# Swapping side chains on a minibinder against an Actinoplanes sterol-binding domain-containing protein

The target was a sterol-binding domain-containing protein from Actinoplanes.

Target sequence: MFTDVDPADLEPREFAELLRRTPVAELRSAMAGPHRRTVLDGIFTRMPGLLRRDRAGTLAAVIHWCVGGRPDGGADTYELVVADGVCTLSDRPRHQPRLTLSLGAMELLDLIAGRSSPVSMLVLGRMKARGDMALTVRVPSLFEIPKP

Starting binder: DELARLLARLMDLLVEMISAARAFARHRRRRRDGDGDGDEARRAAERFHRLKREARRVHEKLRRSLGRNGRPSPLFEELAEYYHEIVRVWDRLQ

Computed backbone of the complex, before any changes:
Amino acid sequence: MFTDVDPADLEPREFAELLRRTPVAELRSAMAGPHRRTVLDGIFTRMPGLLRRDRAGTLAAVIHWCVGGRPDGGADTYELVVADGVCTLSDRPRHQPRLTLSLGAMELLDLIAGRSSPVSMLVLGRMKARGDMALTVRVPSLFEIPKP
Amino acid sequence: DELARLLARLMDLLVEMISAARAFARHRRRRRDGDGDGDEARRAAERFHRLKREARRVHEKLRRSLGRNGRPSPLFEELAEYYHEIVRVWDRLQ
């Protein structure tokens, strides 16, 4: 069962495979309940390790990932700070972001599963970008996100 | 200096291509729902195609310039990958 899984215990590809084979209704149910926090924390805790240093170069940027789909209508914001070829996850949002990416929890899982791309999500309105729009073209190449 | 200008131009074009594709997808959905006419979607598609032609020209200028100088450019590779993804998404919309 998906609710028995901590994403931090799986390799990124293994987690993506799990998401691909899990029924959408089960994923939606899990993300509407207490397991949501475990999943989101697991995803974002691993993102610093997915940074492609050869693509980061001298980039200095604060990026907010604003994940909606909470039962109360709110969102959880994760702050990633990229500087000097290193990415760190903040313990809470602290800085003015250069870019904010907003999407639902199910959209985030689709990205991780490789069922959709950031470009597709932007074009279809499933993800919104605010701030430095030129940075939106950089984000997908900065991190090793699974592709379908 | 010219490389930096061309890279910045390519980034701007890619952002504009996403915007045009977003507009097309939005207006096509409205047309299927009976809310709009085909002119809005057609204009968005024409804009996308103009941007794509310009982006291809800039992409080729960058490719030739980088080849002559023998300098690798991770940013150019990033933008080329993104360009191809935008085109793939567009082709699926059609």

The structures and binding effects described here, however plausible, were computed rather than measured.

## Mutant 1

With alanine 21 to leucine, alanine 25 to methionine and proline 74 to arginine introduced, the binder's predicted affinity fell sharply. Both alanines had faced target Val123 from helix 1, while Pro74 in helix 3 had grazed target Asp54 and Arg55. The mutant could not be placed reliably, so crowding at Val123 was only a guess. The starting design remained the template.

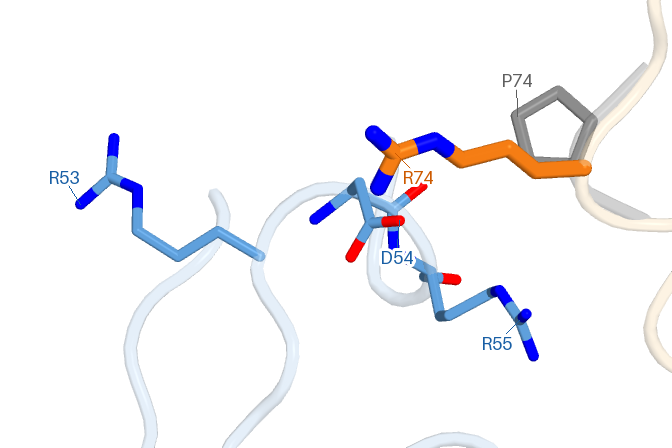
Proline 74 (gray) to arginine (orange), overlaid on the template's pose, with target Arg53, Asp54 and Arg55 in blue. Only one of the repeated predictions is pictured each time, with dashes for its possible hydrogen bonds; some don't hold up in repeat predictions, and the text doesn't count them.

## Mutant 2

The variant with glutamate 85 to tyrosine, valine 89 to alanine and leucine 93 to glutamate was predicted to bind far less strongly. Glu85 had hydrogen-bonded to target Ser117, Val89 had rested against target Val119, Ser120 and Val123, and Leu93 had brushed target Val123 and Leu124. No convincing complex emerged, perhaps because this largely greasy patch lost cover and gained a neighbouring charge.

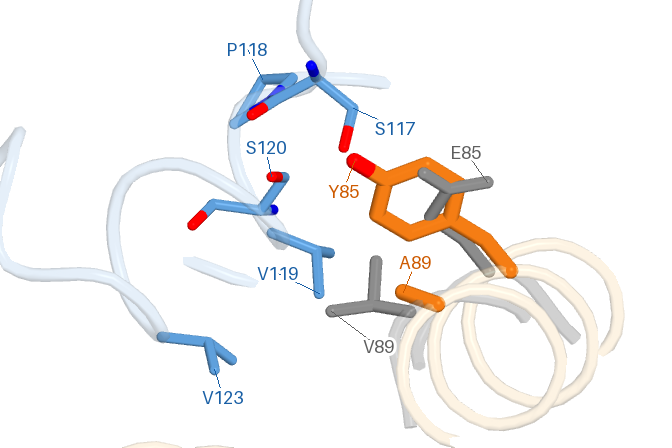
Valine 89 to alanine and glutamate 85 to tyrosine, overlaid on the template's pose near target Ser117, Val119, Ser120 and Val123.

## Mutant 3

For the variant with arginine 22 to glycine, alanine 25 to valine and glutamate 78 to serine, the modelled interface bound better. Gly22 gave up most of the arginine's contact with target Val123 and Gly125, but Val25 reached target Leu124, a good hydrophobic match. Ser78 hydrogen-bonded to target Ser141, as the glutamate had, and also to target Arg55. No single swap could be credited, and all three entered the template.

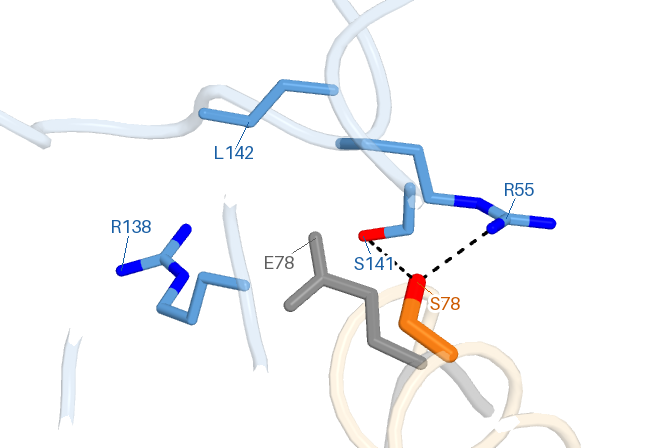
Glutamate 78 to serine, with target Arg55, Arg138 and Ser141.

## Mutant 4

Our model suggested that proline 74 to leucine, glutamate 85 to glutamine and leucine 93 to isoleucine together scarcely affected recognition of the target. Leu74 sat more firmly against target Asp54 and Arg55, Gln85 lost the hydrogen bond to target Ser117, and Ile93 stayed peripheral. A gain and a loss may have cancelled, and the template was kept.

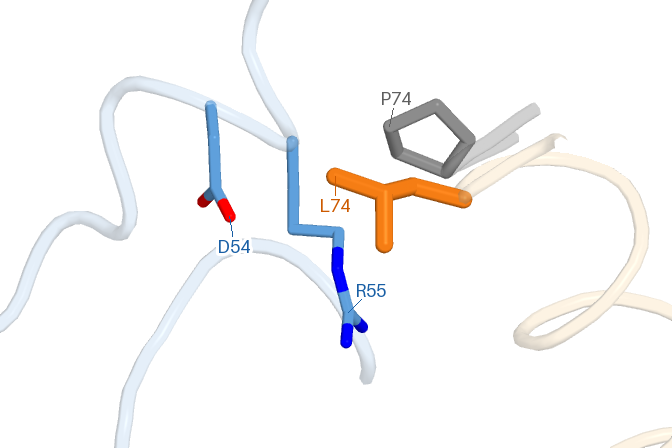
Proline 74 to leucine, beside target Asp54 and Arg55.

## Mutant 5

The computed interaction between the target and the glutamate 81 to aspartate variant was essentially unaffected. Glu81, in helix 3, had formed a salt bridge with target Arg55, whereas the shorter aspartate found no lasting partner. The bridge seemed dispensable, as ion pairs competing with water often are.

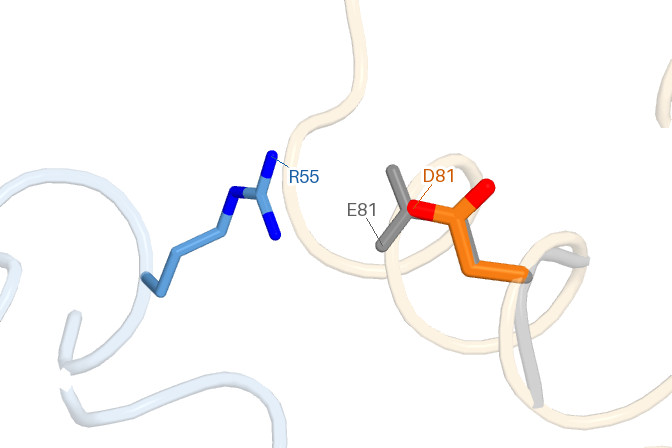
Glutamate 81 to aspartate, near target Arg55.

## Mutant 6

When glutamate 81 to arginine was put into the binder, predicted affinity held. The swap replaced the salt bridge with a positive charge close to target Arg55, and binder Met11 lost its contact with target Val137. Both changes looked unfavourable, so the contacts did not explain this tolerance.

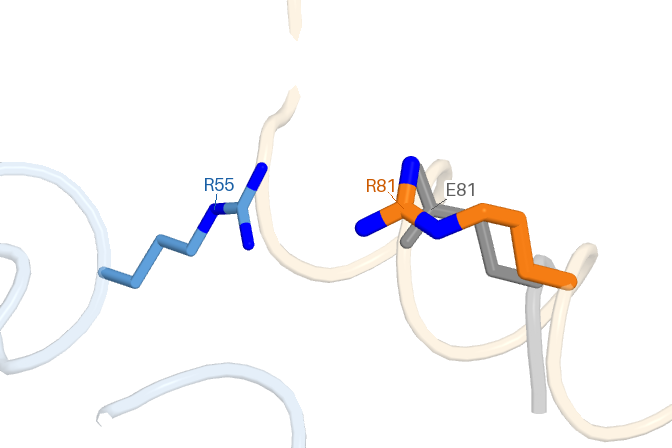
Glutamate 81 to arginine, near target Arg55.

## Mutant 7

With glutamate 81 to glutamine introduced, modelled affinity held steady. The neutral amide gave up the bridge to target Arg55 and made no persistent contact. Acidic, basic and neutral side chains had fared alike, suggesting that charge here mattered little. The template retained Glu81.

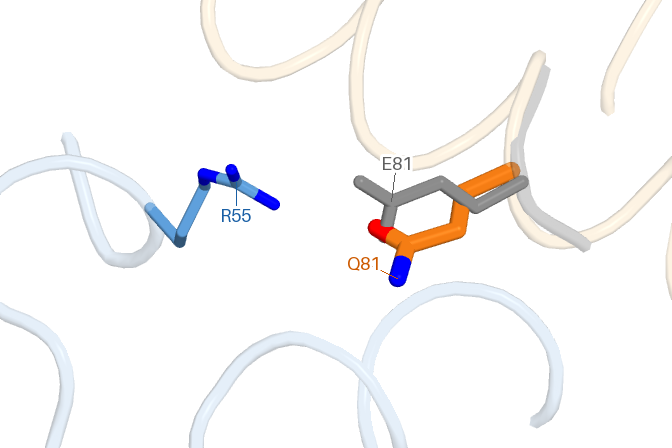
Glutamate 81 to glutamine, near target Arg55.

## Mutant 8

The leucine 93 to valine variant was expected to bind about as strongly as the template. Either side chain only skimmed target Val123 and Leu124 from the end of helix 3, so shortening it presumably removed little of value. Leu93 stayed.

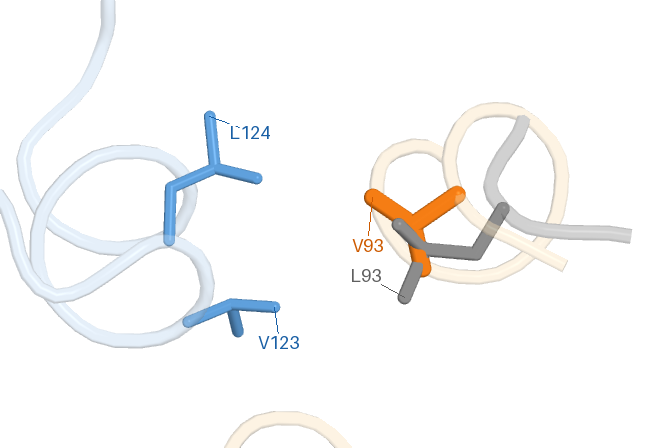
Leucine 93 to valine, with target Val123 and Leu124.

## Mutant 9

For the variant with methionine 11 to valine, serine 78 to tyrosine and isoleucine 86 to tryptophan, the predicted interface bound far worse. In helix 1, Val11 touched target Ala134 instead of Val137 and Arg138. Tyr78 traded the serine's hydrogen bonds for one to the backbone of target Val137, and Trp86 spread from target Val119 onto Val123.

Meanwhile, binder Tyr82, Glu85 and Val89 lost their respective contacts with target Pro140, Val119 and Val123. The big rings may have made room at their neighbours' expense, although losing the methionine could also have hurt.

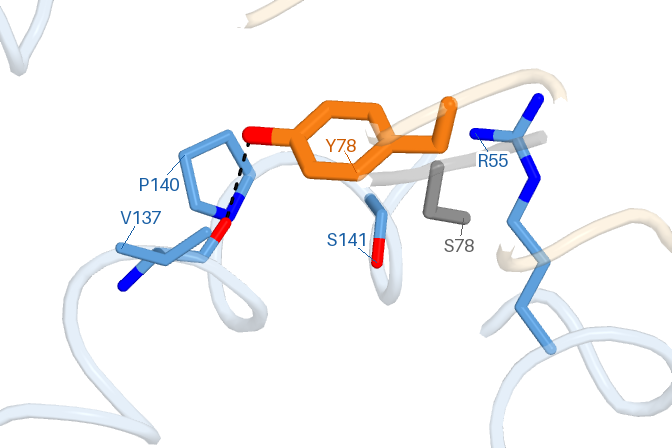
Serine 78 to tyrosine, with target Arg55, Val137, Pro140 and Ser141.

## Mutant 10

Our model suggested that glycine 22 to aspartate, arginine 29 to threonine and isoleucine 86 to valine together greatly hindered recognition. Asp22 brought a carboxylate to the edge of target Leu122, Val123 and Gly125, probably poor company for a charge. Thr29 lost the arginine's light contact with target Leu124, Val86 met target Val119 with less bulk, and binder Met11 slipped off target Arg138. The damage could not be assigned to one swap.

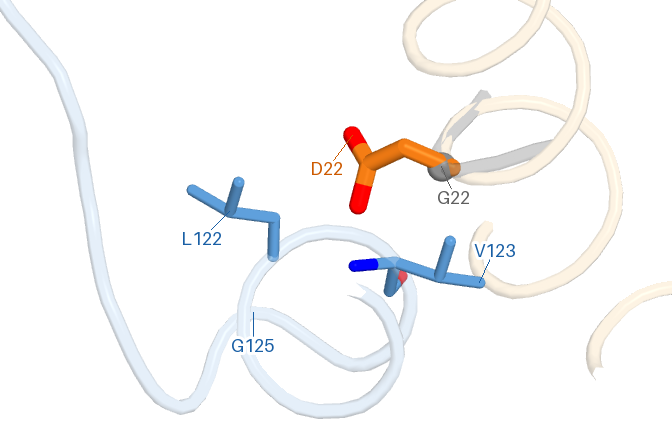
Glycine 22 to aspartate, beside target Leu122, Val123 and Gly125.

## Mutant 11

The computed interaction between the target and the tyrosine 82 to threonine variant benefited. Midway along helix 3, Tyr82 had lain across target Val119, Val137 and Pro140 and hydrogen-bonded to the backbone of target Thr136. Thr82 concentrated on target Val137, pressing against it and hydrogen-bonding to its backbone, a fitting job for a side chain with both a methyl and a hydroxyl.

Elsewhere, binder Pro74 reached target Gly57, binder Glu77 met target Arg55, and binder Glu81 gained a salt bridge with target Arg52. Removing the ring plausibly let the helix settle better. This mutant became the template.

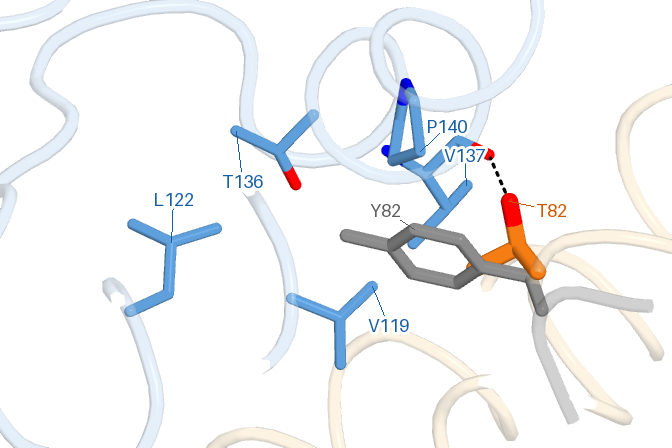
Tyrosine 82 to threonine, with target Val119, Thr136, Val137 and Pro140.

## Mutant 12

When glutamate 85 to lysine was put into the binder, predicted affinity fell. Glu85 had hydrogen-bonded to target Ser117 and leaned on target Val119, but the lysine bonded to the backbone of target Pro140 instead. Binder Val89 gained contact with target Val119, while binder Leu79 left target Val137. The new contacts apparently did not repay the losses, and Glu85 stayed.

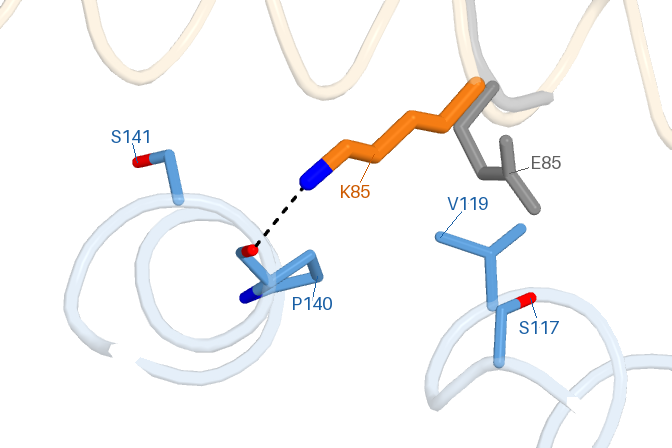
Glutamate 85 to lysine, with target Ser117, Val119, Pro140 and Ser141.

## Mutant 13

With glycine 22 to phenylalanine, serine 78 to glutamate and valine 89 to asparagine introduced, modelled affinity dropped steeply. Phe22 lay against target Gly125, Glu78 added a salt bridge with target Arg138, and Asn89 hydrogen-bonded to target Ser120. However, Asn89 no longer covered target Val123, binder Pro74 and Glu77 came off target Arg55, and Pro74 also left target Gly57. Lost packing may have outweighed the new polar bonds.

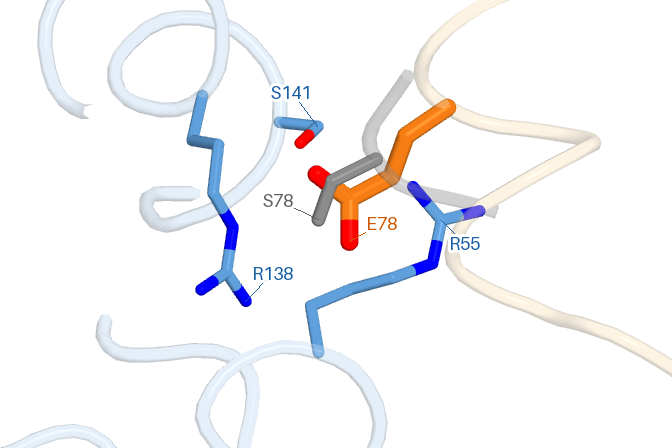
Serine 78 to glutamate, with target Arg55, Arg138 and Ser141.

## Mutant 14

The glutamate 77 to alanine variant was predicted to bind about as strongly as the template. Alanine still rested against target Arg55, suggesting that this contact needed only the base of the side chain. Binder Val89 also picked up target Val119, but the swap was not carried forward.

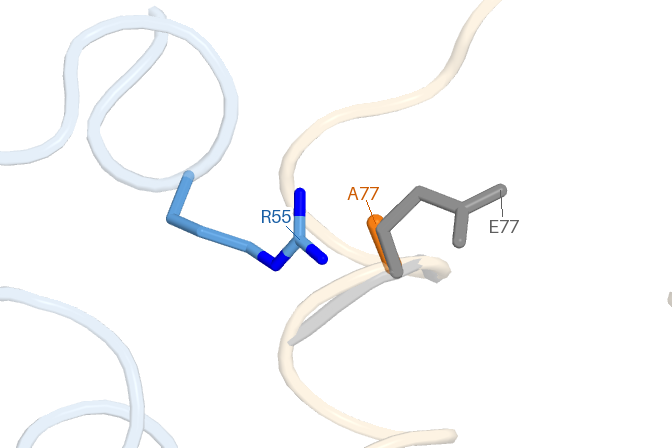
Glutamate 77 to alanine, beside target Arg55.

## Mutant 15

For the proline 74 to alanine variant, the modelled interface bound much the same. Pro74 had touched target Asp54, Arg55 and Gly57. Alanine kept only Arg55, while binder Val89 gained target Val119. The proline's extra contacts seemed minor or replaceable, and the template was unchanged.

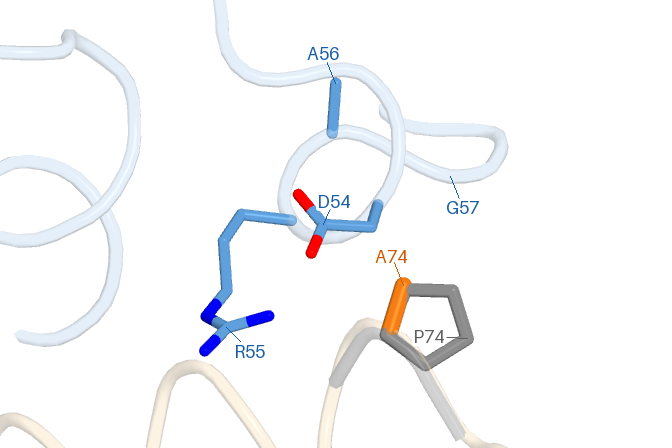
Proline 74 to alanine, with target Asp54, Arg55 and Gly57.

## What the target wants from a binder

The best design was mutant 11, predicted to bind far better than the start. It carried arginine 22 to glycine, alanine 25 to valine, glutamate 78 to serine and tyrosine 82 to threonine.

Final binder: DELARLLARLMDLLVEMISAAGAFVRHRRRRRDGDGDGDEARRAAERFHRLKREARRVHEKLRRSLGRNGRPSPLFESLAETYHEIVRVWDRLQ

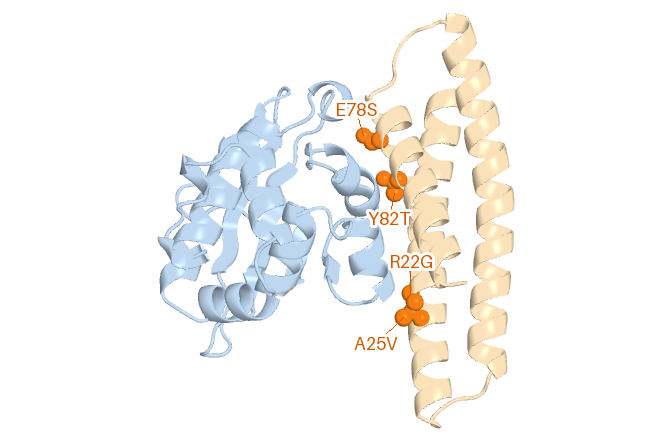
The final complex, with the target pale blue, the binder pale orange and side chains that differ from the start as orange spheres.

The predictions favoured aliphatic cover over two hydrophobic patches. Binder Met11, Leu14, Val15 and Leu79 covered the patch at target Met133 and Val137, while binder Ala21, Val25, Ile86 and Val89 covered target Val119, Val123 and Leu124. Along helix 3, they favoured small hydroxyl side chains, with Ser78 facing target Ser141 and Thr82 facing the backbone of target Val137, plus Glu85 for target Ser117. Of the retained swaps, only Thr82 was shown to help the prediction by itself.

Binder positions 74, 77 and 93 tolerated modest swaps, and 81 accepted varied charge, though it was tested only before Thr82 arrived. The predictions disfavoured lysine at 85. Less certainly, because the swaps came in groups, they also argued against added bulk at 21, large rings at 78 and 86, aspartate or phenylalanine at 22, and a smaller or polar residue at 89.